Designing a minibinder for a bacterial DUF3024 protein

A tyrosine flanked by glycines sits in a loop near the end of the target, a bacterial DUF3024 domain-containing protein. That loop offers an aromatic ring and a run of accessible backbone, while nearby strands add charged side chains, an isoleucine and a tryptophan.

Target sequence: MIDNKDIISMAEVQIRSFVESKRPQDIEVRKKLDFGYSWDGQTALLFEIRPQWNNPAHILHIEFAKIKYIKSSKQWKLYWRRASGKWEAYEPIPSSDNLQELITEISHDGYGCFFG

Starting minibinder, 93 residues: SLRDELFEVIKRRNPGISEVDFERIYRRIRNLAAFIAREFGVEEDEILKEMLEELKERIREELGDEELDNSEIRAYVRDFDQDFYRRFKRENQ

Here is the predicted structure of the unmutated complex.
Amino acid sequence: MIDNKDIISMAEVQIRSFVESKRPQDIEVRKKLDFGYSWDGQTALLFEIRPQWNNPAHILHIEFAKIKYIKSSKQWKLYWRRASGKWEAYEPIPSSDNLQELITEISHDGYGCFFG
Amino acid sequence: SLRDELFEVIKRRNPGISEVDFERIYRRIRNLAAFIAREFGVEEDEILKEMLEELKERIREELGDEELDNSEIRAYVRDFDQDFYRRFKRENQ
């Protein structure tokens, strides 16, 4: 029987691995666009890292995906971010008991919700 | 072309946009058009035309003279894409 502690302890490794796979290898490209994440033990926020266009000394973190674990149902919920800043459920697969399934959806981005 | 027309409309609101940045936006629109075409059995080129014409009109009507940076333009187009898809899905079920 897999409990919440086991699921959560594995989650950051999966999220970090995905984000590292998106980071450009070339340091000069990273100065223009890079990727990061935050993880608080339940919720991951994935973000782009880029300089502000008209003030390049100011570095922006532009959140594009939220992945939240719900302990009562043992489900992960996936959200994308509207222009308003509002988080909206990812309609094609709003939840899954398999975090890797949601990461694959983000990576594929078939609905154009996350990258672009 | 409709692609070039969209680029000009966006460039008016974001003069600093590069062709590479625009290609990212355009590719996302094309990918969604391809997905809709597959899901509903319709012609991809016809969906793409409809999306590009409607997006161009909405930018002109809603953004006026407002200048937007790259991330704001991308988010606006992303909202449009999702609104288009949801409406299309509702009307074609």

The starting binder met the target's Tyr111 and its surroundings mainly through helices 2 and 4. Each variant was made from the best design so far, the current lead, and compared with it. None of these binders was made or tested, so all structures and outcomes are computed predictions.

With lysine in place of Arg28 on helix 2 and serine in place of Arg78 on helix 4, predicted binding trailed that of the starting design. Arg28 had formed a salt bridge with the target's Asp109 and hydrogen bonds to the loop's backbone, while Arg78 had rested against the target's Gly112 and Cys113. The variant could not be placed reliably on the target, perhaps because its hold on the loop had loosened, and it was dropped.

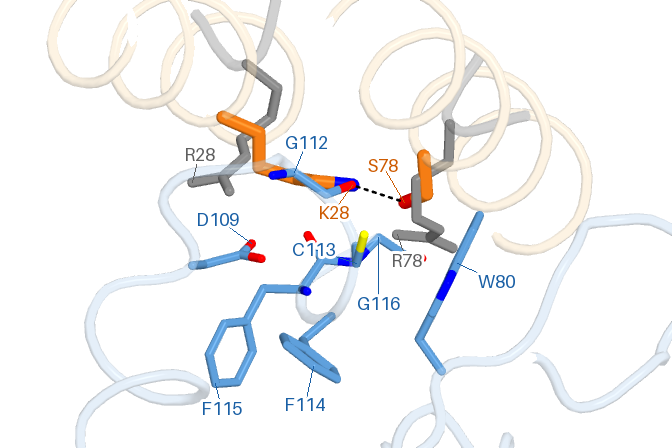
Lysine in place of Arg28 and serine in place of Arg78, with old side chains gray, new ones orange, and target residues including Asp109, Gly112 and Cys113 blue. Throughout, dashed lines are the polar contacts of just the one model drawn; some don't hold up in repeat predictions, and the text doesn't count them.

The computed affinity with isoleucine in place of Leu32, on helix 2, fell below that of the starting design. Leu32 had only grazed the target's Tyr111, yet the variant had no dependable binding position. So faint a contact does not explain the loss, though isoleucine branches close to the backbone and may have fitted the helix less well. Leucine stayed.

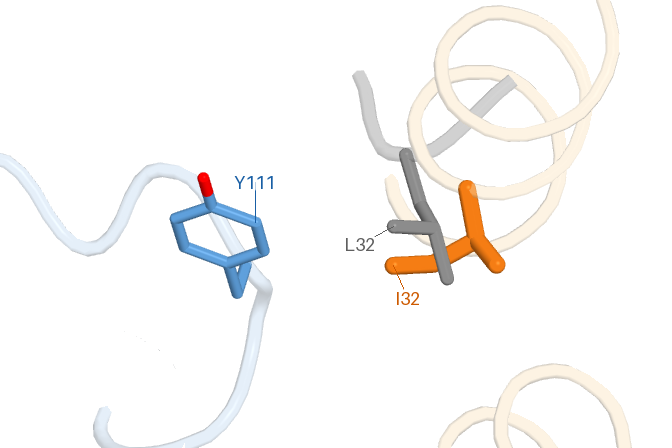
Isoleucine in place of Leu32, beside the target's Tyr111.

For the binder carrying only lysine in place of Arg28, the modelled association was about on par with the starting design. Lysine gave up the salt bridge to the target's Asp109, but hydrogen-bonded to the backbone of its Gly112 and still lay against its Gly116. It was not adopted here. Since lysine alone was tolerated, the earlier double replacement probably suffered from losing the binder's Arg78.

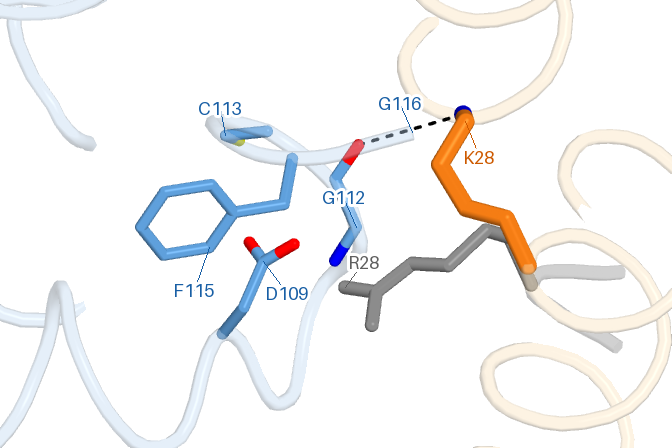
Lysine in place of Arg28, with the target's Asp109, Gly112, Phe115 and Gly116.

Phenylalanine in place of Ile17, in a binder loop, was predicted to help binding. Neither side chain made lasting contact with the target. Elsewhere, however, the binder's Arg24 settled against the target's Gly116, and the binder's Arg28 and Arg78 gained hydrogen bonds to that glycine's backbone. The larger ring may have acted indirectly, by adjusting the binder's own packing. This variant became the current lead.

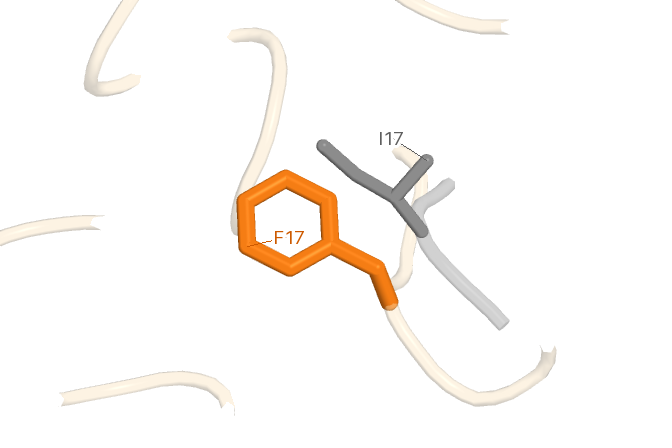
Phenylalanine in place of Ile17, with no target residue near enough to be drawn.

The expectation for leucine in place of Ser71 and tyrosine in place of Arg74, both on helix 4, was weaker binding than the current lead's. Ser71 had touched the target's Ile62, and Arg74 had paired with the target's Glu48 while hydrogen-bonding to the backbone of its Gly116. No trustworthy complex emerged. Tyrosine cannot supply that salt bridge, a plausible cause, although the pair did not isolate it. Both replacements were set aside.

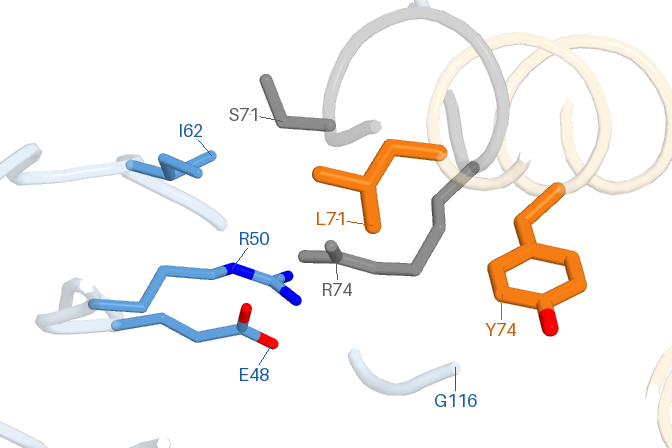
Tyrosine in place of Arg74 and leucine in place of Ser71, with the target's Glu48, Arg50, Ile62 and Gly116.

As a result of leucine in place of Gly16 in a loop and valine in place of Asp79 on helix 4, predicted affinity decreased sharply. Gly16 had made a backbone hydrogen bond to the target's Trp53. Asp79 had formed a salt bridge with the target's Arg82 and a hydrogen bond to the backbone of its Ala83. Valine's side chain can do neither, and leucine may have strained a loop suited to glycine. The variant's placement was uncertain, and it was discarded.

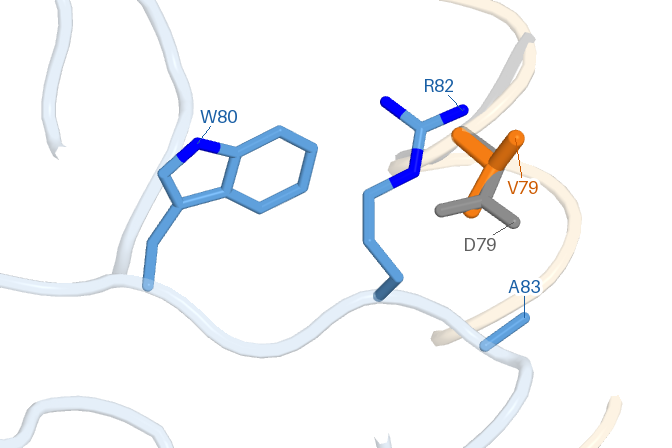
Valine in place of Asp79, overlaid on the earlier design's pose, with the target's Trp80, Arg82 and Ala83.

Modelled binding by the variant with lysine in place of Arg28 and tyrosine in place of Asn70 surpassed that of the current lead. Lys28 exchanged arginine's hydrogen bonds to the target backbone for a salt bridge with the target's Asp109. On helix 4, Asn70 had merely brushed the target's Arg50 and Trp53, whereas the tyrosine lay against its Arg50 and Gly116. A broad ring suits both an arginine's flat face and a glycine's bare backbone. Lysine's earlier neutrality points toward the tyrosine, but that comparison lacked the binder's Phe17. Both replacements were carried forward.

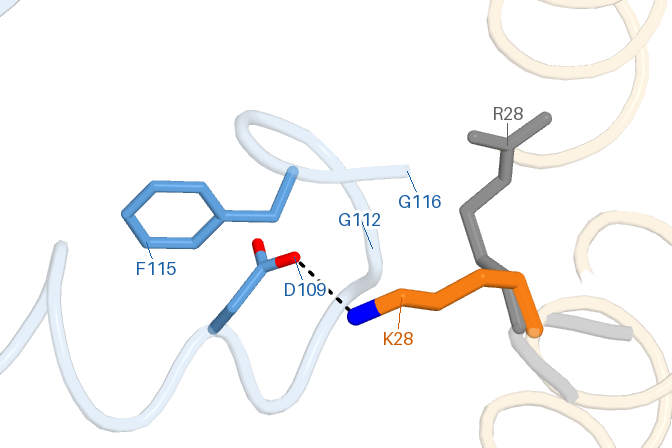
Lysine in place of Arg28, with the target's Asp109, Gly112, Phe115 and Gly116.

The predicted affinity conferred by glutamate in place of Arg87, on helix 4, trailed that of the current lead. Neither residue engaged the target consistently, and the binder's Asp21 even gained a salt bridge to the target's Arg50. The contacts do not account for this result. Arginine was retained.

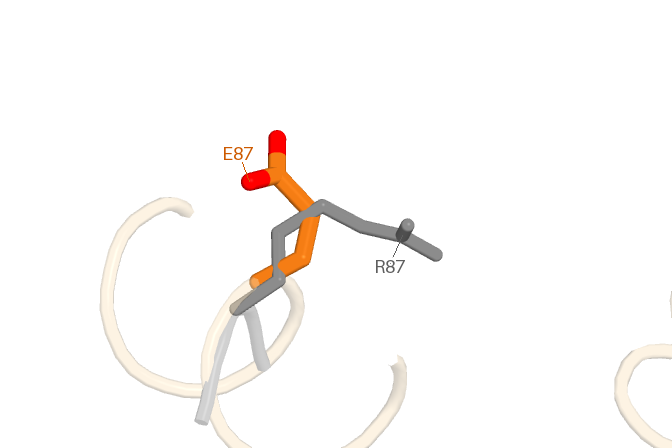
Glutamate in place of Arg87, with no target residue close enough to show.

For the binder carrying lysine in place of Leu32 and asparagine in place of Tyr70, the computed association was strongly disfavored relative to the current lead. Lys32 gained a hydrogen bond to the backbone of the target's Tyr111, but Asn70 lost the ring's packing against the target's Arg50 and Gly116. The binder's Arg78 also lost contacts with the target's Trp80 and Cys113, and the binder's Tyr85 left Tyr111. The new bond apparently could not make up for these losses, and neither replacement was kept.

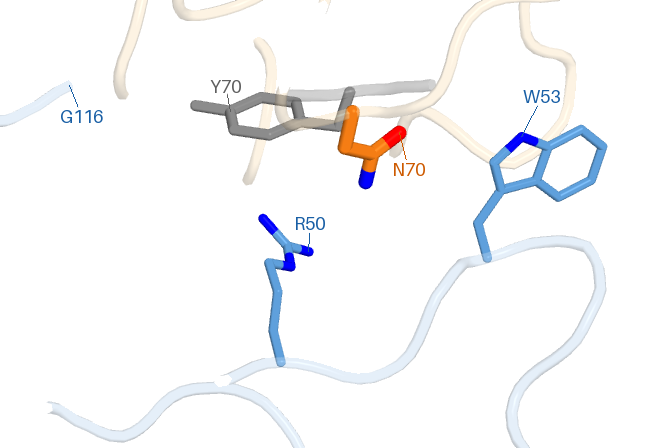
Asparagine in place of Tyr70, with the target's Arg50, Trp53 and Gly116.

Valine in place of Phe35 on helix 2, together with leucine in place of Ser71, was predicted to help binding greatly. Phe35 had leaned on the target's Gly110, while the smaller valine met its Tyr111. Leu71 kept serine's contact with the target's Ile62 and also reached its Arg50. The binder's Arg78 gained hydrogen bonds to the target backbone at Gly112 and Phe115, although contacts with the target's Trp53 were lost. A better nonpolar fit may have seated the helices more snugly, but neither replacement can take sole credit. This variant became the current lead.

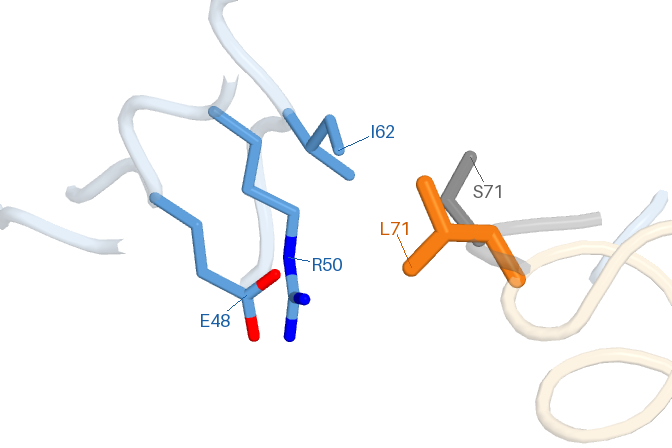
Leucine in place of Ser71, with the target's Glu48, Arg50 and Ile62.

Isoleucine in place of Asp83 and tyrosine in place of Arg86, both on helix 4, were expected to weaken binding greatly. Asp83 had paired with the target's Arg82, and Arg86 with its Glu88 and Glu91. The uncharged replacements could not form those salt bridges, which may be why no convincing bound arrangement was found. The current lead stood.

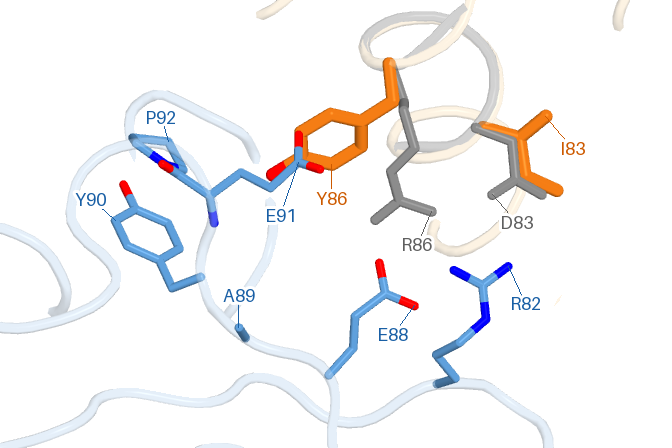
Tyrosine in place of Arg86 and isoleucine in place of Asp83, overlaid on the earlier design's pose, with target residues including Arg82, Glu88 and Glu91.

With histidine in place of Arg78 and methionine in place of Tyr85, both on helix 4, computed affinity fell steeply. Arg78 had lain against the target's Trp80 and Cys113 and hydrogen-bonded to the backbone of its Gly112, Cys113 and Phe115. Tyr85 had rested on the target's Tyr111. The binder now sat differently, with histidine against the target's Gly116 and methionine against its Ser84. Histidine was probably too short to reproduce arginine's bonds, and losing the tyrosine ring may have added to the cost. Neither was kept.

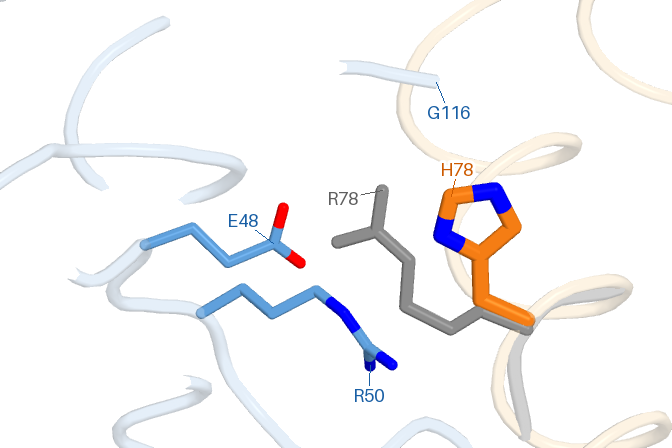
Histidine in place of Arg78, with the old binder overlaid on the new pose and the target's Glu48, Arg50 and Gly116 shown.

Predicted binding by the variant with alanine in place of Lys28 and valine in place of Tyr85 fell far behind that of the current lead. Alanine lost the salt bridge to the target's Asp109 and only skimmed its Gly112, while valine did not maintain contact with its Tyr111. The binder's Tyr70, Arg74 and Arg78 lost packing too, despite new polar contacts from its Arg24. Shortening both side chains seems to have loosened the grip around the loop, and the variant was dropped.

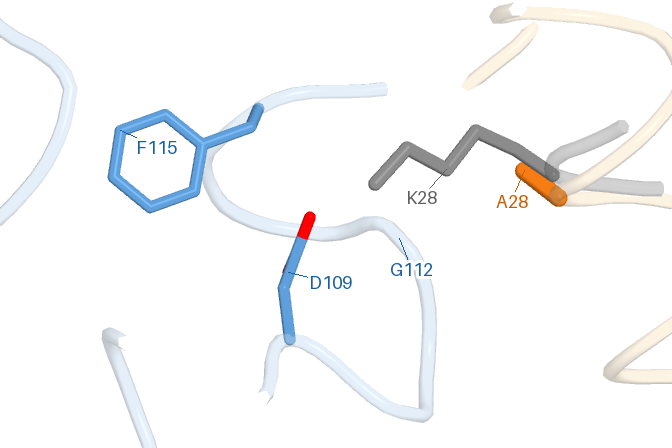
Alanine in place of Lys28, with the target's Asp109, Gly112 and Phe115.

The modelled affinity conferred by tyrosine in place of Asp79 and arginine in place of Lys89, both on helix 4, was far below that of the current lead. Asp79 had held the target's Arg82 and Ala83, and Lys89 had paired with its Glu91. The variant found no well-defined position. Arginine preserves lysine's charge, so trading a small acid for a bulky ring is the likelier cause, though it was not tried alone. Both original residues stayed.

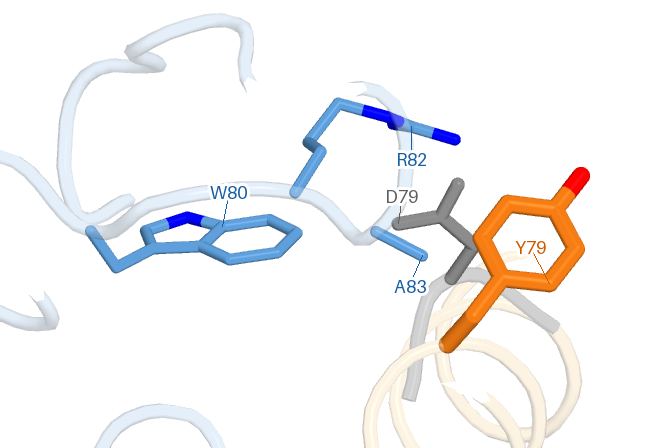
Tyrosine in place of Asp79, with the target's Trp80, Arg82 and Ala83.

For the binder carrying glutamine in place of Val35, the predicted association roughly matched the current lead's. Glutamine stayed against the target's Tyr111 and added a hydrogen bond to it. That bond may only have repaid the cost of drawing a flexible, polar side chain out of water. Valine remained.

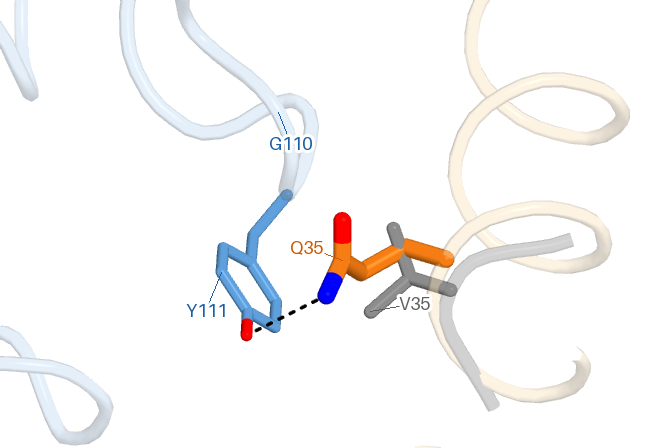
Glutamine in place of Val35, with the target's Gly110 and Tyr111.

Isoleucine in place of Val35, combined with methionine in place of Leu71, was computed to hurt binding badly. Isoleucine still touched the target's Tyr111, but methionine lost the target's Ile62 and kept only its Arg50. The binder's Leu32, Tyr70 and Arg78 also shed contacts with the target loop. Since both replacements were hydrophobic like their predecessors, shape probably mattered. The current lead was unchanged.

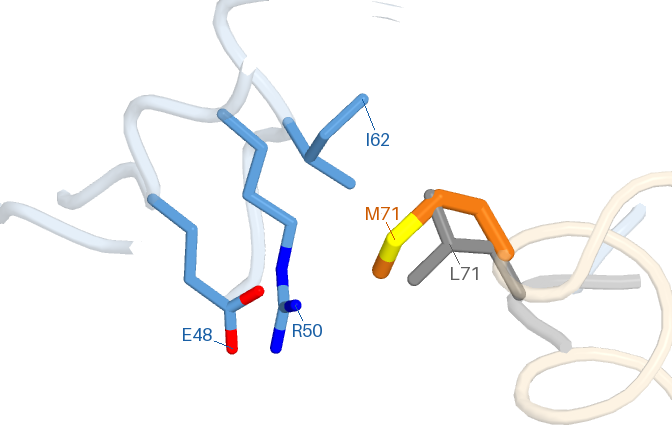
Methionine in place of Leu71, with the target's Glu48, Arg50 and Ile62.

The expectation for methionine in place of Lys28 and glutamine in place of Asp79 was much weaker binding. These replacements removed the charged partners of the target's Asp109 and Arg82, respectively, and the complex could not be modelled with confidence. Glutamine can still form hydrogen bonds, so the result hints that charge mattered at one or both positions. Neither replacement went forward.

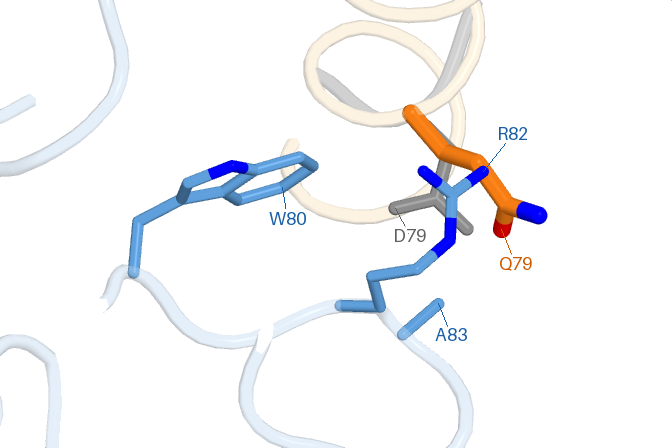
Glutamine in place of Asp79, overlaid on the earlier design's pose, with the target's Trp80, Arg82 and Ala83.

As a result of leucine in place of Asp83, predicted affinity dropped far below that of the current lead. Aspartate had formed a salt bridge with the target's Arg82, and the leucine variant had no reliable placement. Here the loss belonged to a single replacement, most likely because a hydrocarbon side chain cannot balance arginine's charge. Aspartate was retained.

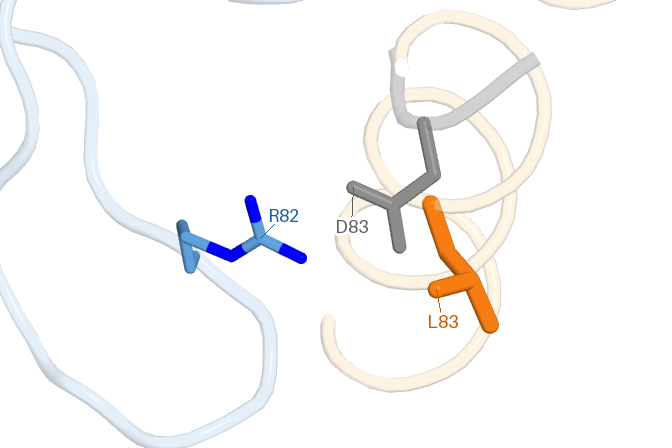
Leucine in place of Asp83, beside the target's Arg82.

The best design overall carried phenylalanine in place of Ile17, lysine in place of Arg28, valine in place of Phe35, tyrosine in place of Asn70 and leucine in place of Ser71. It was predicted to bind far better than the starting design, with a confidently modelled interface.

Final sequence: SLRDELFEVIKRRNPGFSEVDFERIYRKIRNLAAVIAREFGVEEDEILKEMLEELKERIREELGDEELDYLEIRAYVRDFDQDFYRRFKRENQ

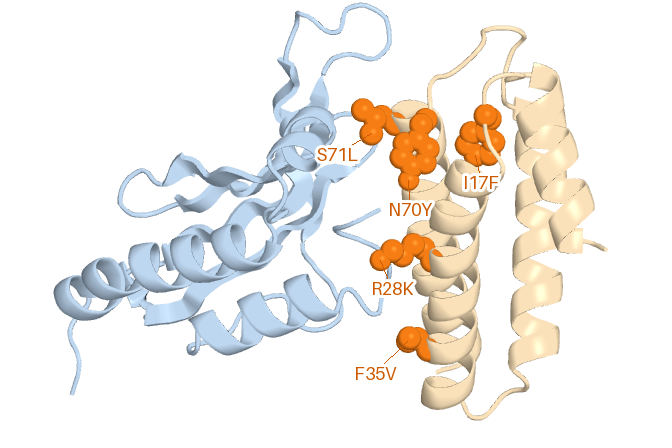
The whole final complex, with the target pale blue, the binder pale orange, and side chains that differ from the start as orange spheres.

The predictions favor a binder whose helix 4 complements the charges on the target's strands. That means aspartates at binder positions 79 and 83 facing the target's Arg82, arginine at 74 for its Glu48, and positive side chains at 86 and 89 for the patch formed by its Glu88 and Glu91. The evidence is most direct for Asp83, since the others were changed only in pairs. Along the target's loop, the predictions favor a long arginine at binder position 78 to bond with the backbone, and lysine or arginine at 28 near the target's Asp109. The binder's Ala75 and Gln82 also sat in the interface but were never varied.

Around these polar contacts, the favored design surrounded the target's Tyr111 with the binder's Leu32, Val35 and Tyr85, with glutamine tolerated at 35. It set the binder's Tyr70 against the target's Gly116 and the binder's Leu71 across the target's Arg50 and Ile62, and it kept the binder's Phe17 and Arg87 although neither held a steady contact. The predictions argue against replacing salt-bridging residues with neutral ones, cutting back the long side chains at binder positions 78 and 85, or assuming that similar hydrophobic residues are interchangeable.